# Nanobody mutations against a YbhB/YbcL family Raf kinase inhibitor-like protein

Target: MKLMSKNFADKGSIPSEFTCDGKNVSPHLVWENVPEGTKSFALTVTDPDAVGGWNHWLLYDIPKNVKEIEKNRKPAEALEVENDFGKKVYGGPCPPSGTHRYFFTVYALDVEHLEGVNKRNFLDRVEEHTIEKAEIIGLYKRRR

Starting nanobody (each chain is numbered sequentially): EVQLVESGGGLVQAGGSLRLSCVASGITLGDGLIAWYRQPPGNERDWVATIYKGSPEYADSVKGRFTVSRDNAKNTLYLQMNSLEPEDTATYYCWDYSSSIWGQGTLVTVSS

The predicted pose of the binder on its target:
């Protein structure tokens, strides 16, 4: 499985449009080479360089026929879990200092729906059902 | 061997136009995800424009001035740059997402 974005290269800089220094909208994402047995997808955007980690976007129940998310959209059928900004939407990179790594990760899941998920159990429930995952890393440093 | 070779850079006056080419070999571009980036002198590489399955997308700084296109018969990505400004001065690179390969770059210098 391979994850890509129209808006940044893997290990490249995230444009300010997708961050707190700009429009703060989600970037385009597309994935390919989906494994057999996939029944849905989950997607996360995380910052491990923040103290204790920081969840920027948590999606699940993405239908197996969906392999692309347009800029500033989510699939209508997909559900969101509260991020570490306290919201059920994308929150863009906003590092307090330095360059942080933002991990965009898609998970191919062996279930059509994740049941009983919340902020506390989400990542564990996703991993429990993951057939395969793919990631790209975006870099961002605040523009002053 | 997968290679991407940019060409068409040069010196141009502000308000002018250039057309860049990126010729791929060892890979078929097809409807795949491929992009233009630029690196201004002394700066990091910035995203410029991307095309995927005939659907282009642009960085805000170039919208309305630049057009990305692809000719699959020639296995070539193009960037038409109009209304050029001095801040467009950079080395321009193409990037193929599936192979994770950069081109060698072509220098564009826009004089005021």
């Amino acid at each position: 499985m391979k994850l890509m974005s129209k808006n940044f290269a893997d290990k490249g800089s995230i444009p300010s449009e997708f961050t707190c220094d700009g429009k703060n909208v989600s970037p385009h994402l597309v994935w390919e080479n989906v494994p057999e047995g996939t029944k849905s997808f989950a997607l996360t955007v995380t910052d491990p360089d923040a103290v204790g980690g920081w969840n920027h976007w948590l999606l699940y129940d993405i239908p197996k026929n969906v392999k692309e998310i347009e800029k500033n959209r989510k699939p209508a059928e997909a559900l969101e879990v509260e991020n570490d900004f306290g919201k059920k939407v994308y929150g863009g990179p906003c590092p307090p200092s330095g360059t942080h790594r933002y991990f965009f990760t898609v998970y191919a899941l062996d279930v059509e729906h994740l049941e009983g998920v919340n902020k506390r159990n989400f990542l564990d429930r996703v991993e429990e059902h993951t057939i395969e995952k793919a990631e790209i890393i975006g870099l961002y440093k605040r523009r002053r | 061997e997968v290679q991407l070779v940019e060409s068409g850079g040069g010196l141009v006056q502000a308000g002018g136009s250039l057309r860049l080419s990126c010729v791929a070999s060892g890979i078929t571009l097809g409807d795949g995800l491929i992009a233009w980036y630029r690196q201004p002198p002394g700066n990091e590489r910035d995203w410029v424009a991307t095309i995927y399955k005939g659907s282009p997308e642009y960085a805000d700084s170039v919208k309305g001035r630049f057009t990305v296109s692809r000719d699959n018969a020639k296995n070539t990505l193009y960037l038409q740059m109009n209304s050029l400004e001095p801040e467009d001065t950079a080395t321009y690179y193409c990037w193929d997402y599936s192979s994770s390969i950069w081109g060698q770059g072509t220098l564009v210098t826009v004089s005021s």

All structures here are computer models, and all binding outcomes are predictions rather than measurements.

## Round 1: L33M + Y97F

The binder's L33, in CDR1, packs against target M4 and K6. Its Y97, in CDR3, touches target M4, S5 and F8 and hydrogen-bonds to the S5 backbone. Is L33M + Y97F predicted to bind more strongly than the starting design?

Yes, much more strongly, and it becomes the parent. M33 reaches target S5 as well as M4 and K6. F97 gives up the S5 hydrogen bond and F8 contact but keeps a backbone hydrogen bond to target K2. Flexible methionine may fit this surface better, though neither mutation can be credited alone.

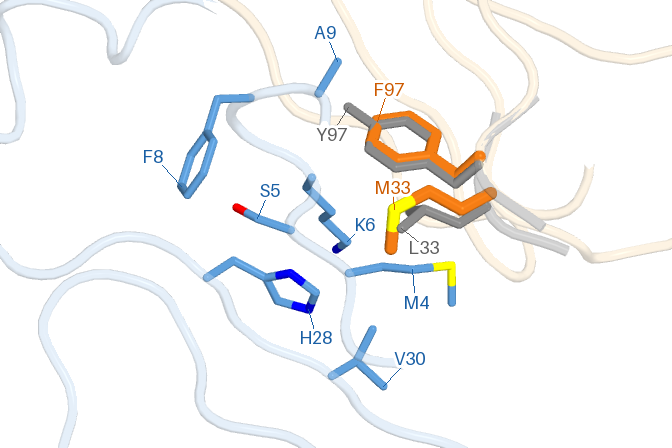
L33M + Y97F near target M4, S5, K6 and F8, with old side chains gray, new ones orange and target residues blue. Only one of the repeated predictions is pictured each time, with dashes for its possible hydrogen bonds; a bond that most other predictions lack is treated as absent in the text.

## Round 2: Y52M

In CDR2, Y52 lies against target K6 and V30 and hydrogen-bonds to E32. If we make Y52M, do we lose predicted affinity?

Yes, it falls sharply. The model finds no reliable way to dock the variant. Methionine has neither a flat ring nor a hydroxyl, and either absence could matter.

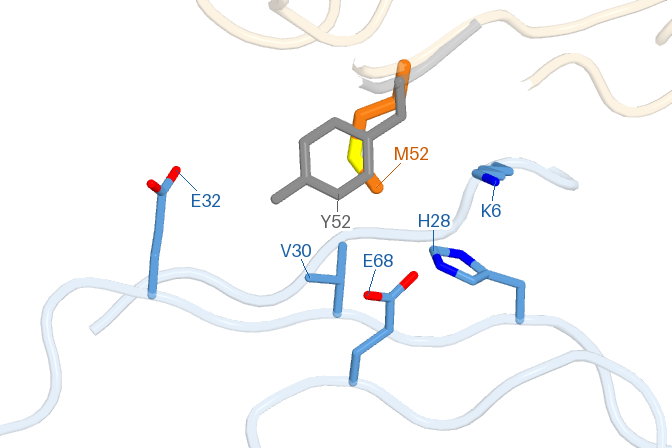
Y52M with target K6, V30 and E32.

## Round 3: S55E + E57Q

Also in CDR2, S55 hydrogen-bonds to target K6, while E57 hydrogen-bonds to target N7 and forms a salt bridge with K71. How would S55E + E57Q change the modelled interaction?

It would weaken it greatly. E55 only grazes target K6. Q57 keeps the N7 bond and touches K6 and K71, but a neutral amide cannot form the salt bridge. The lost polar links may explain the drop, which a new contact between binder W102 and target A9 does not offset.

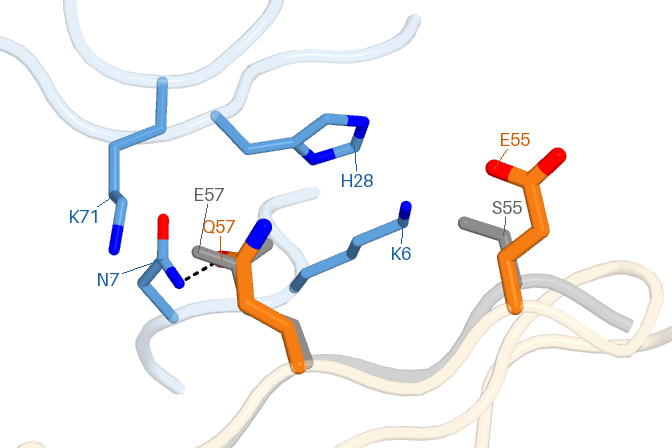
S55E + E57Q with target K6, N7 and K71.

## Round 4: Y52R

The parent's Y52 spans target K6, V30 and E32. What does Y52R do to predicted binding?

It erodes binding severely, leaving no trustworthy pose. Arginine could in principle pair with target E32, but it also puts positive charge beside K6 and removes the aromatic ring.

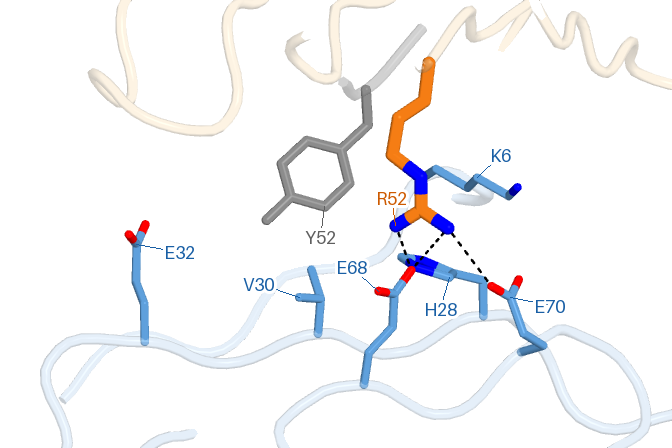
Y52R with target K6, V30 and E32.

## Round 5: T50Y

T50, in CDR2, sits against target K6 and hydrogen-bonds to its backbone. Is T50Y expected to be a stronger binder than the parent?

No, far weaker, and its placement is uncertain. Threonine holds a hydroxyl close to its own main chain, whereas tyrosine is probably too long and bulky to make the same bond.

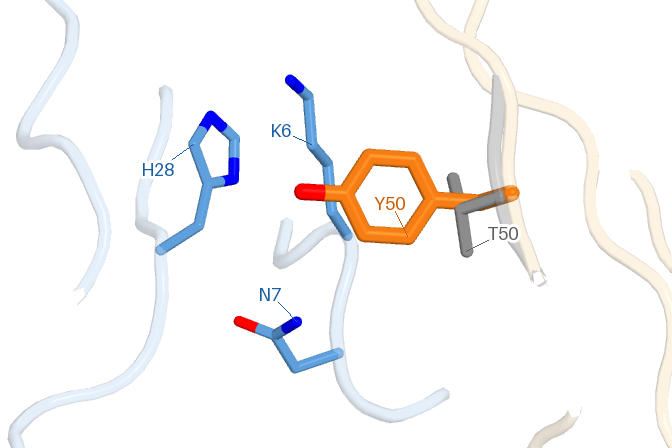
T50Y laid onto the parent's pose, with target K6, N7 and H28.

## Round 6: M33I + F97Y

The binder's M33 contacts target M4, S5 and K6, and its F97 rests on M4 and S5. Does M33I + F97Y cost predicted affinity?

Yes, a great deal. I33 misses target S5, while Y97 restores the S5 hydrogen bond and touches M4, F8 and A9. Elsewhere, binder E57 gains a salt bridge to target K6, but binder W47 loses its packing on K6 and Y52 loses V30. The added polar bonds apparently cannot make up for poorer packing.

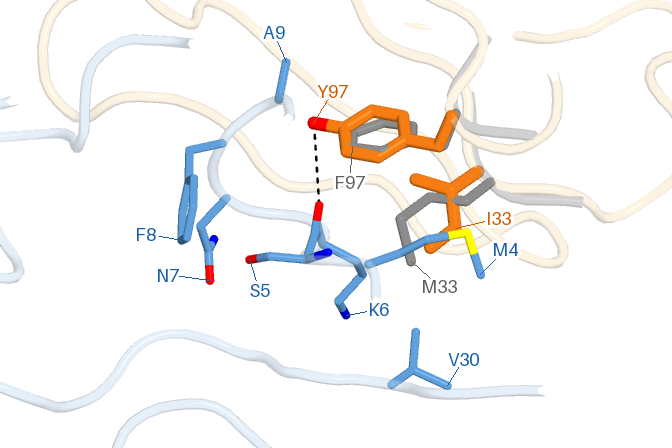
M33I + F97Y with target M4, S5, K6, F8 and A9.

## Round 7: M33I

Here F97 stays, and only M33, which lies along target M4, S5 and K6, changes. How would M33I affect the modelled interaction?

It would weaken it drastically, with no dependable pose. This mutation could therefore account for the previous round's loss by itself. Isoleucine branches next to the backbone and may lack the reach and flexibility of methionine.

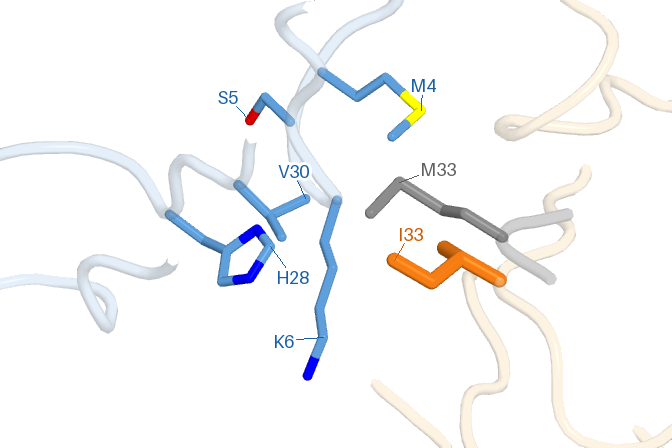
M33I with target M4, S5 and K6.

## Round 8: M33Y + F97G

Binder M33 and F97 both cover target M4 and S5. What does M33Y + F97G do to computed binding?

It leaves binding about as it is, so the parent stays. The nanobody docks differently, however, with Y33 against target K6 and G97 just brushing S5 and K6. The tie thus says little about how either residue suits the original pose.

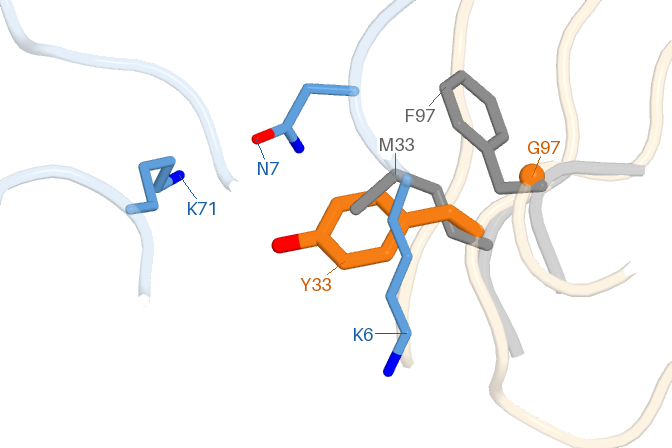
M33Y + F97G with target K6, N7 and K71, the parent laid onto the variant's pose.

## Round 9: S55G + S98G

S55 hydrogen-bonds to target K6, and the backbone of S98, in CDR3, bonds to target K2. Is S55G + S98G predicted to bind more strongly than the parent?

No, much more weakly. Both hydrogen bonds disappear, and binder E57 stops packing against target K71. Glycine may loosen the loops, which could explain why even a backbone bond is lost, but the two mutations cannot be judged separately.

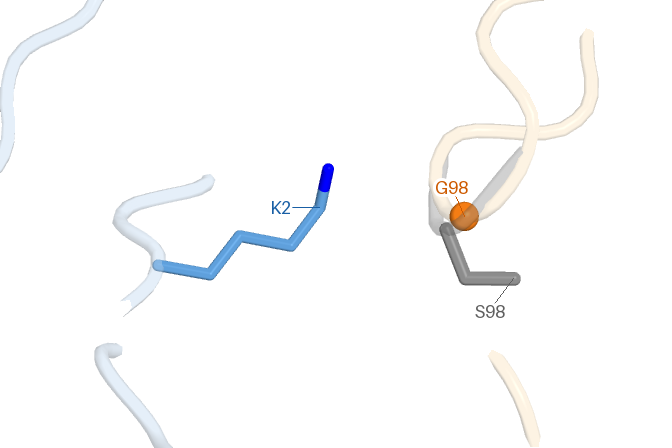
S98G with target K2.

## Round 10: Y52Q + S100V

Y52 contacts target K6, V30 and E32, while S100, in CDR3, only skims target K2. If we make Y52Q + S100V, does predicted affinity drop?

Yes, steeply, and no convincing complex emerges. Glutamine can hydrogen-bond but offers no ring. Earlier rounds make position 52 the likelier cause, although S100V may contribute.

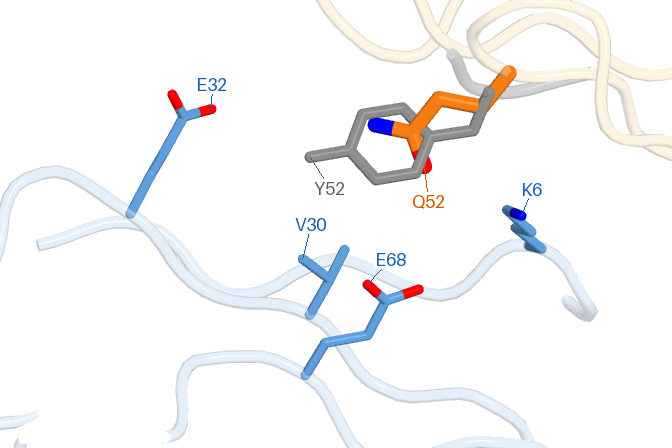
Y52Q with target K6, V30 and E32.

## Round 11: E57Y

The binder's E57 links target N7 and K71. How would E57Y change the computed interaction?

It would weaken it substantially, and the model cannot settle on a pose. Tyrosine adds bulk and removes the negative charge. Together with round 3, this suggests that pairing with target K71 matters.

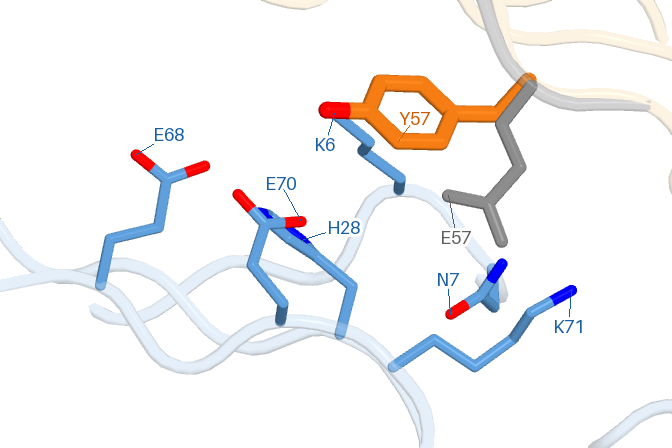
E57Y laid onto the parent's pose, with target K6, N7 and K71.

## Round 12: Y52L

The ring of Y52 rests on target K6 and V30, with its hydroxyl reaching E32. What does Y52L do to predicted binding?

It erodes binding heavily. L52 still touches target K6 but loses V30 and E32. A shorter hydrophobic side chain seems unable to cover the whole patch.

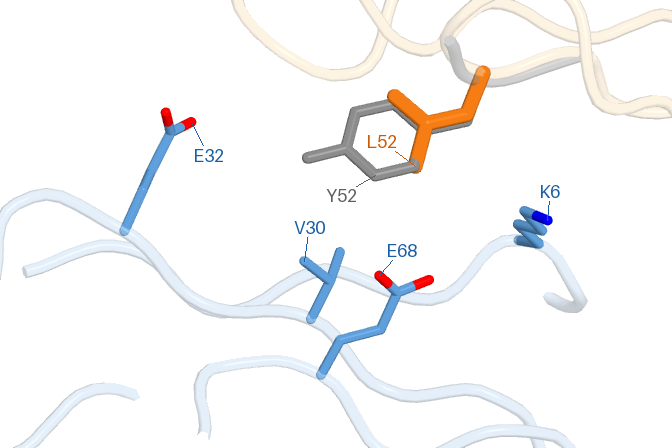
Y52L with target K6, V30 and E32.

## Round 13: Y52I

The parent still has Y52 across target K6, V30 and E32. Is Y52I expected to be the stronger binder?

No, it is far weaker, with no credible docking. Every replacement tried here lacks an aromatic ring, so tyrosine's broad, flat shape is a plausible common explanation, though its hydroxyl may also help.

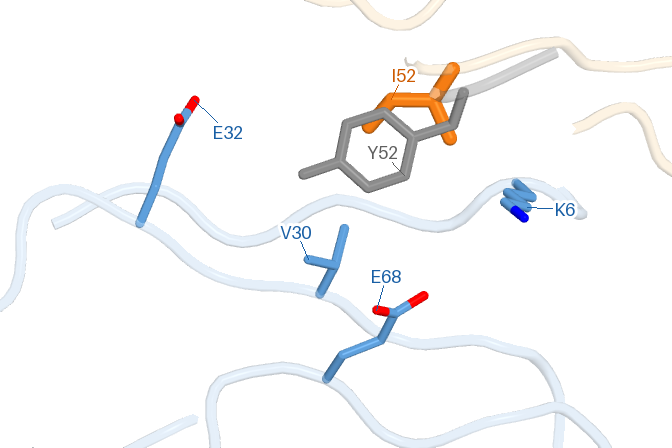
Y52I with target K6, V30 and E32.

## Round 14: S100Q

S100 sits at the edge of the interface, in faint contact with target K2. If we make S100Q, do we lose predicted affinity?

No, we gain it, and this variant becomes the parent. Q100 lightly touches target D10 instead. A longer polar side chain may suit this rim, but so slight a contact does not explain the gain.

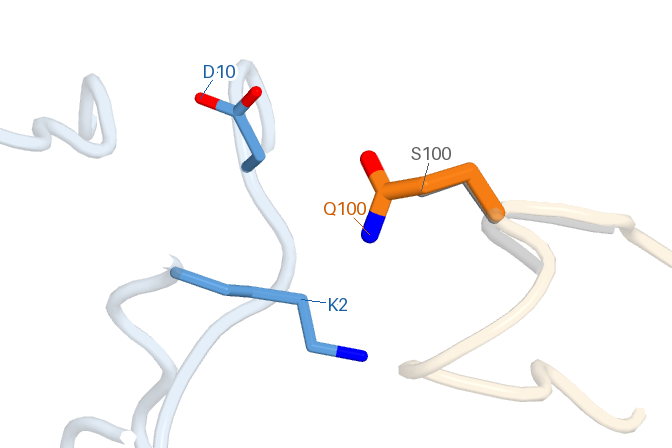
S100Q with target K2 and D10.

## Round 15: F97A

In the new parent, F97 packs against target M4 and S5. How would F97A change the modelled interaction?

It would strengthen it, and the mutation is kept. A97 loses target S5 but still touches M4, and its backbone makes a hydrogen bond to K2 that this parent lacks. Removing the ring may let CDR3 settle closer to the target.

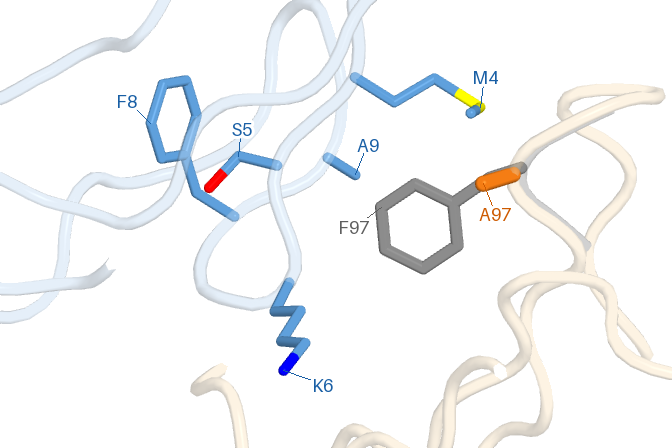
F97A with target M4, S5, K6 and F8.

## What this target wants from a binder

The best design carries L33M + Y97A + S100Q and is predicted to bind far more strongly than the start, with a confidently modelled interface.

Final nanobody: EVQLVESGGGLVQAGGSLRLSCVASGITLGDGMIAWYRQPPGNERDWVATIYKGSPEYADSVKGRFTVSRDNAKNTLYLQMNSLEPEDTATYYCWDASSQIWGQGTLVTVSS

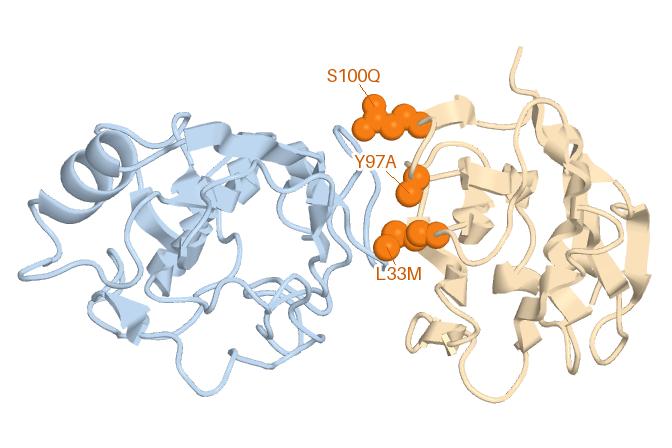
The final complex, with the target pale blue, the binder pale orange and side chains that differ from the start as orange spheres.

The predictions favor a binder that gathers around target K6, as M33, W47, T50 and Y52 do. They prefer flexible methionine at binder position 33, small hydroxyl-bearing threonine at 50 and tyrosine at 52. Y52 keeps K6 and V30 in the final model without its E32 bond, which points to the ring's importance. Position 57 appears to need a negative charge facing target K71.

In CDR3, the predictions favor alanine over phenylalanine at 97, backbone hydrogen bonds from 97 and 98 to target K2, and glutamine over serine at 100. Binder Y37, W95 and W102 meet target A9, while binder E44, D46 and D60 make polar links to target S13, R143 and K23, respectively. None of these supporting residues is mutated, so their preferences remain untested.

The models argue against isoleucine at 33, a bulky ring at 50, non-aromatic residues at 52, a neutral residue at 57, and glycines at 55 and 98 together.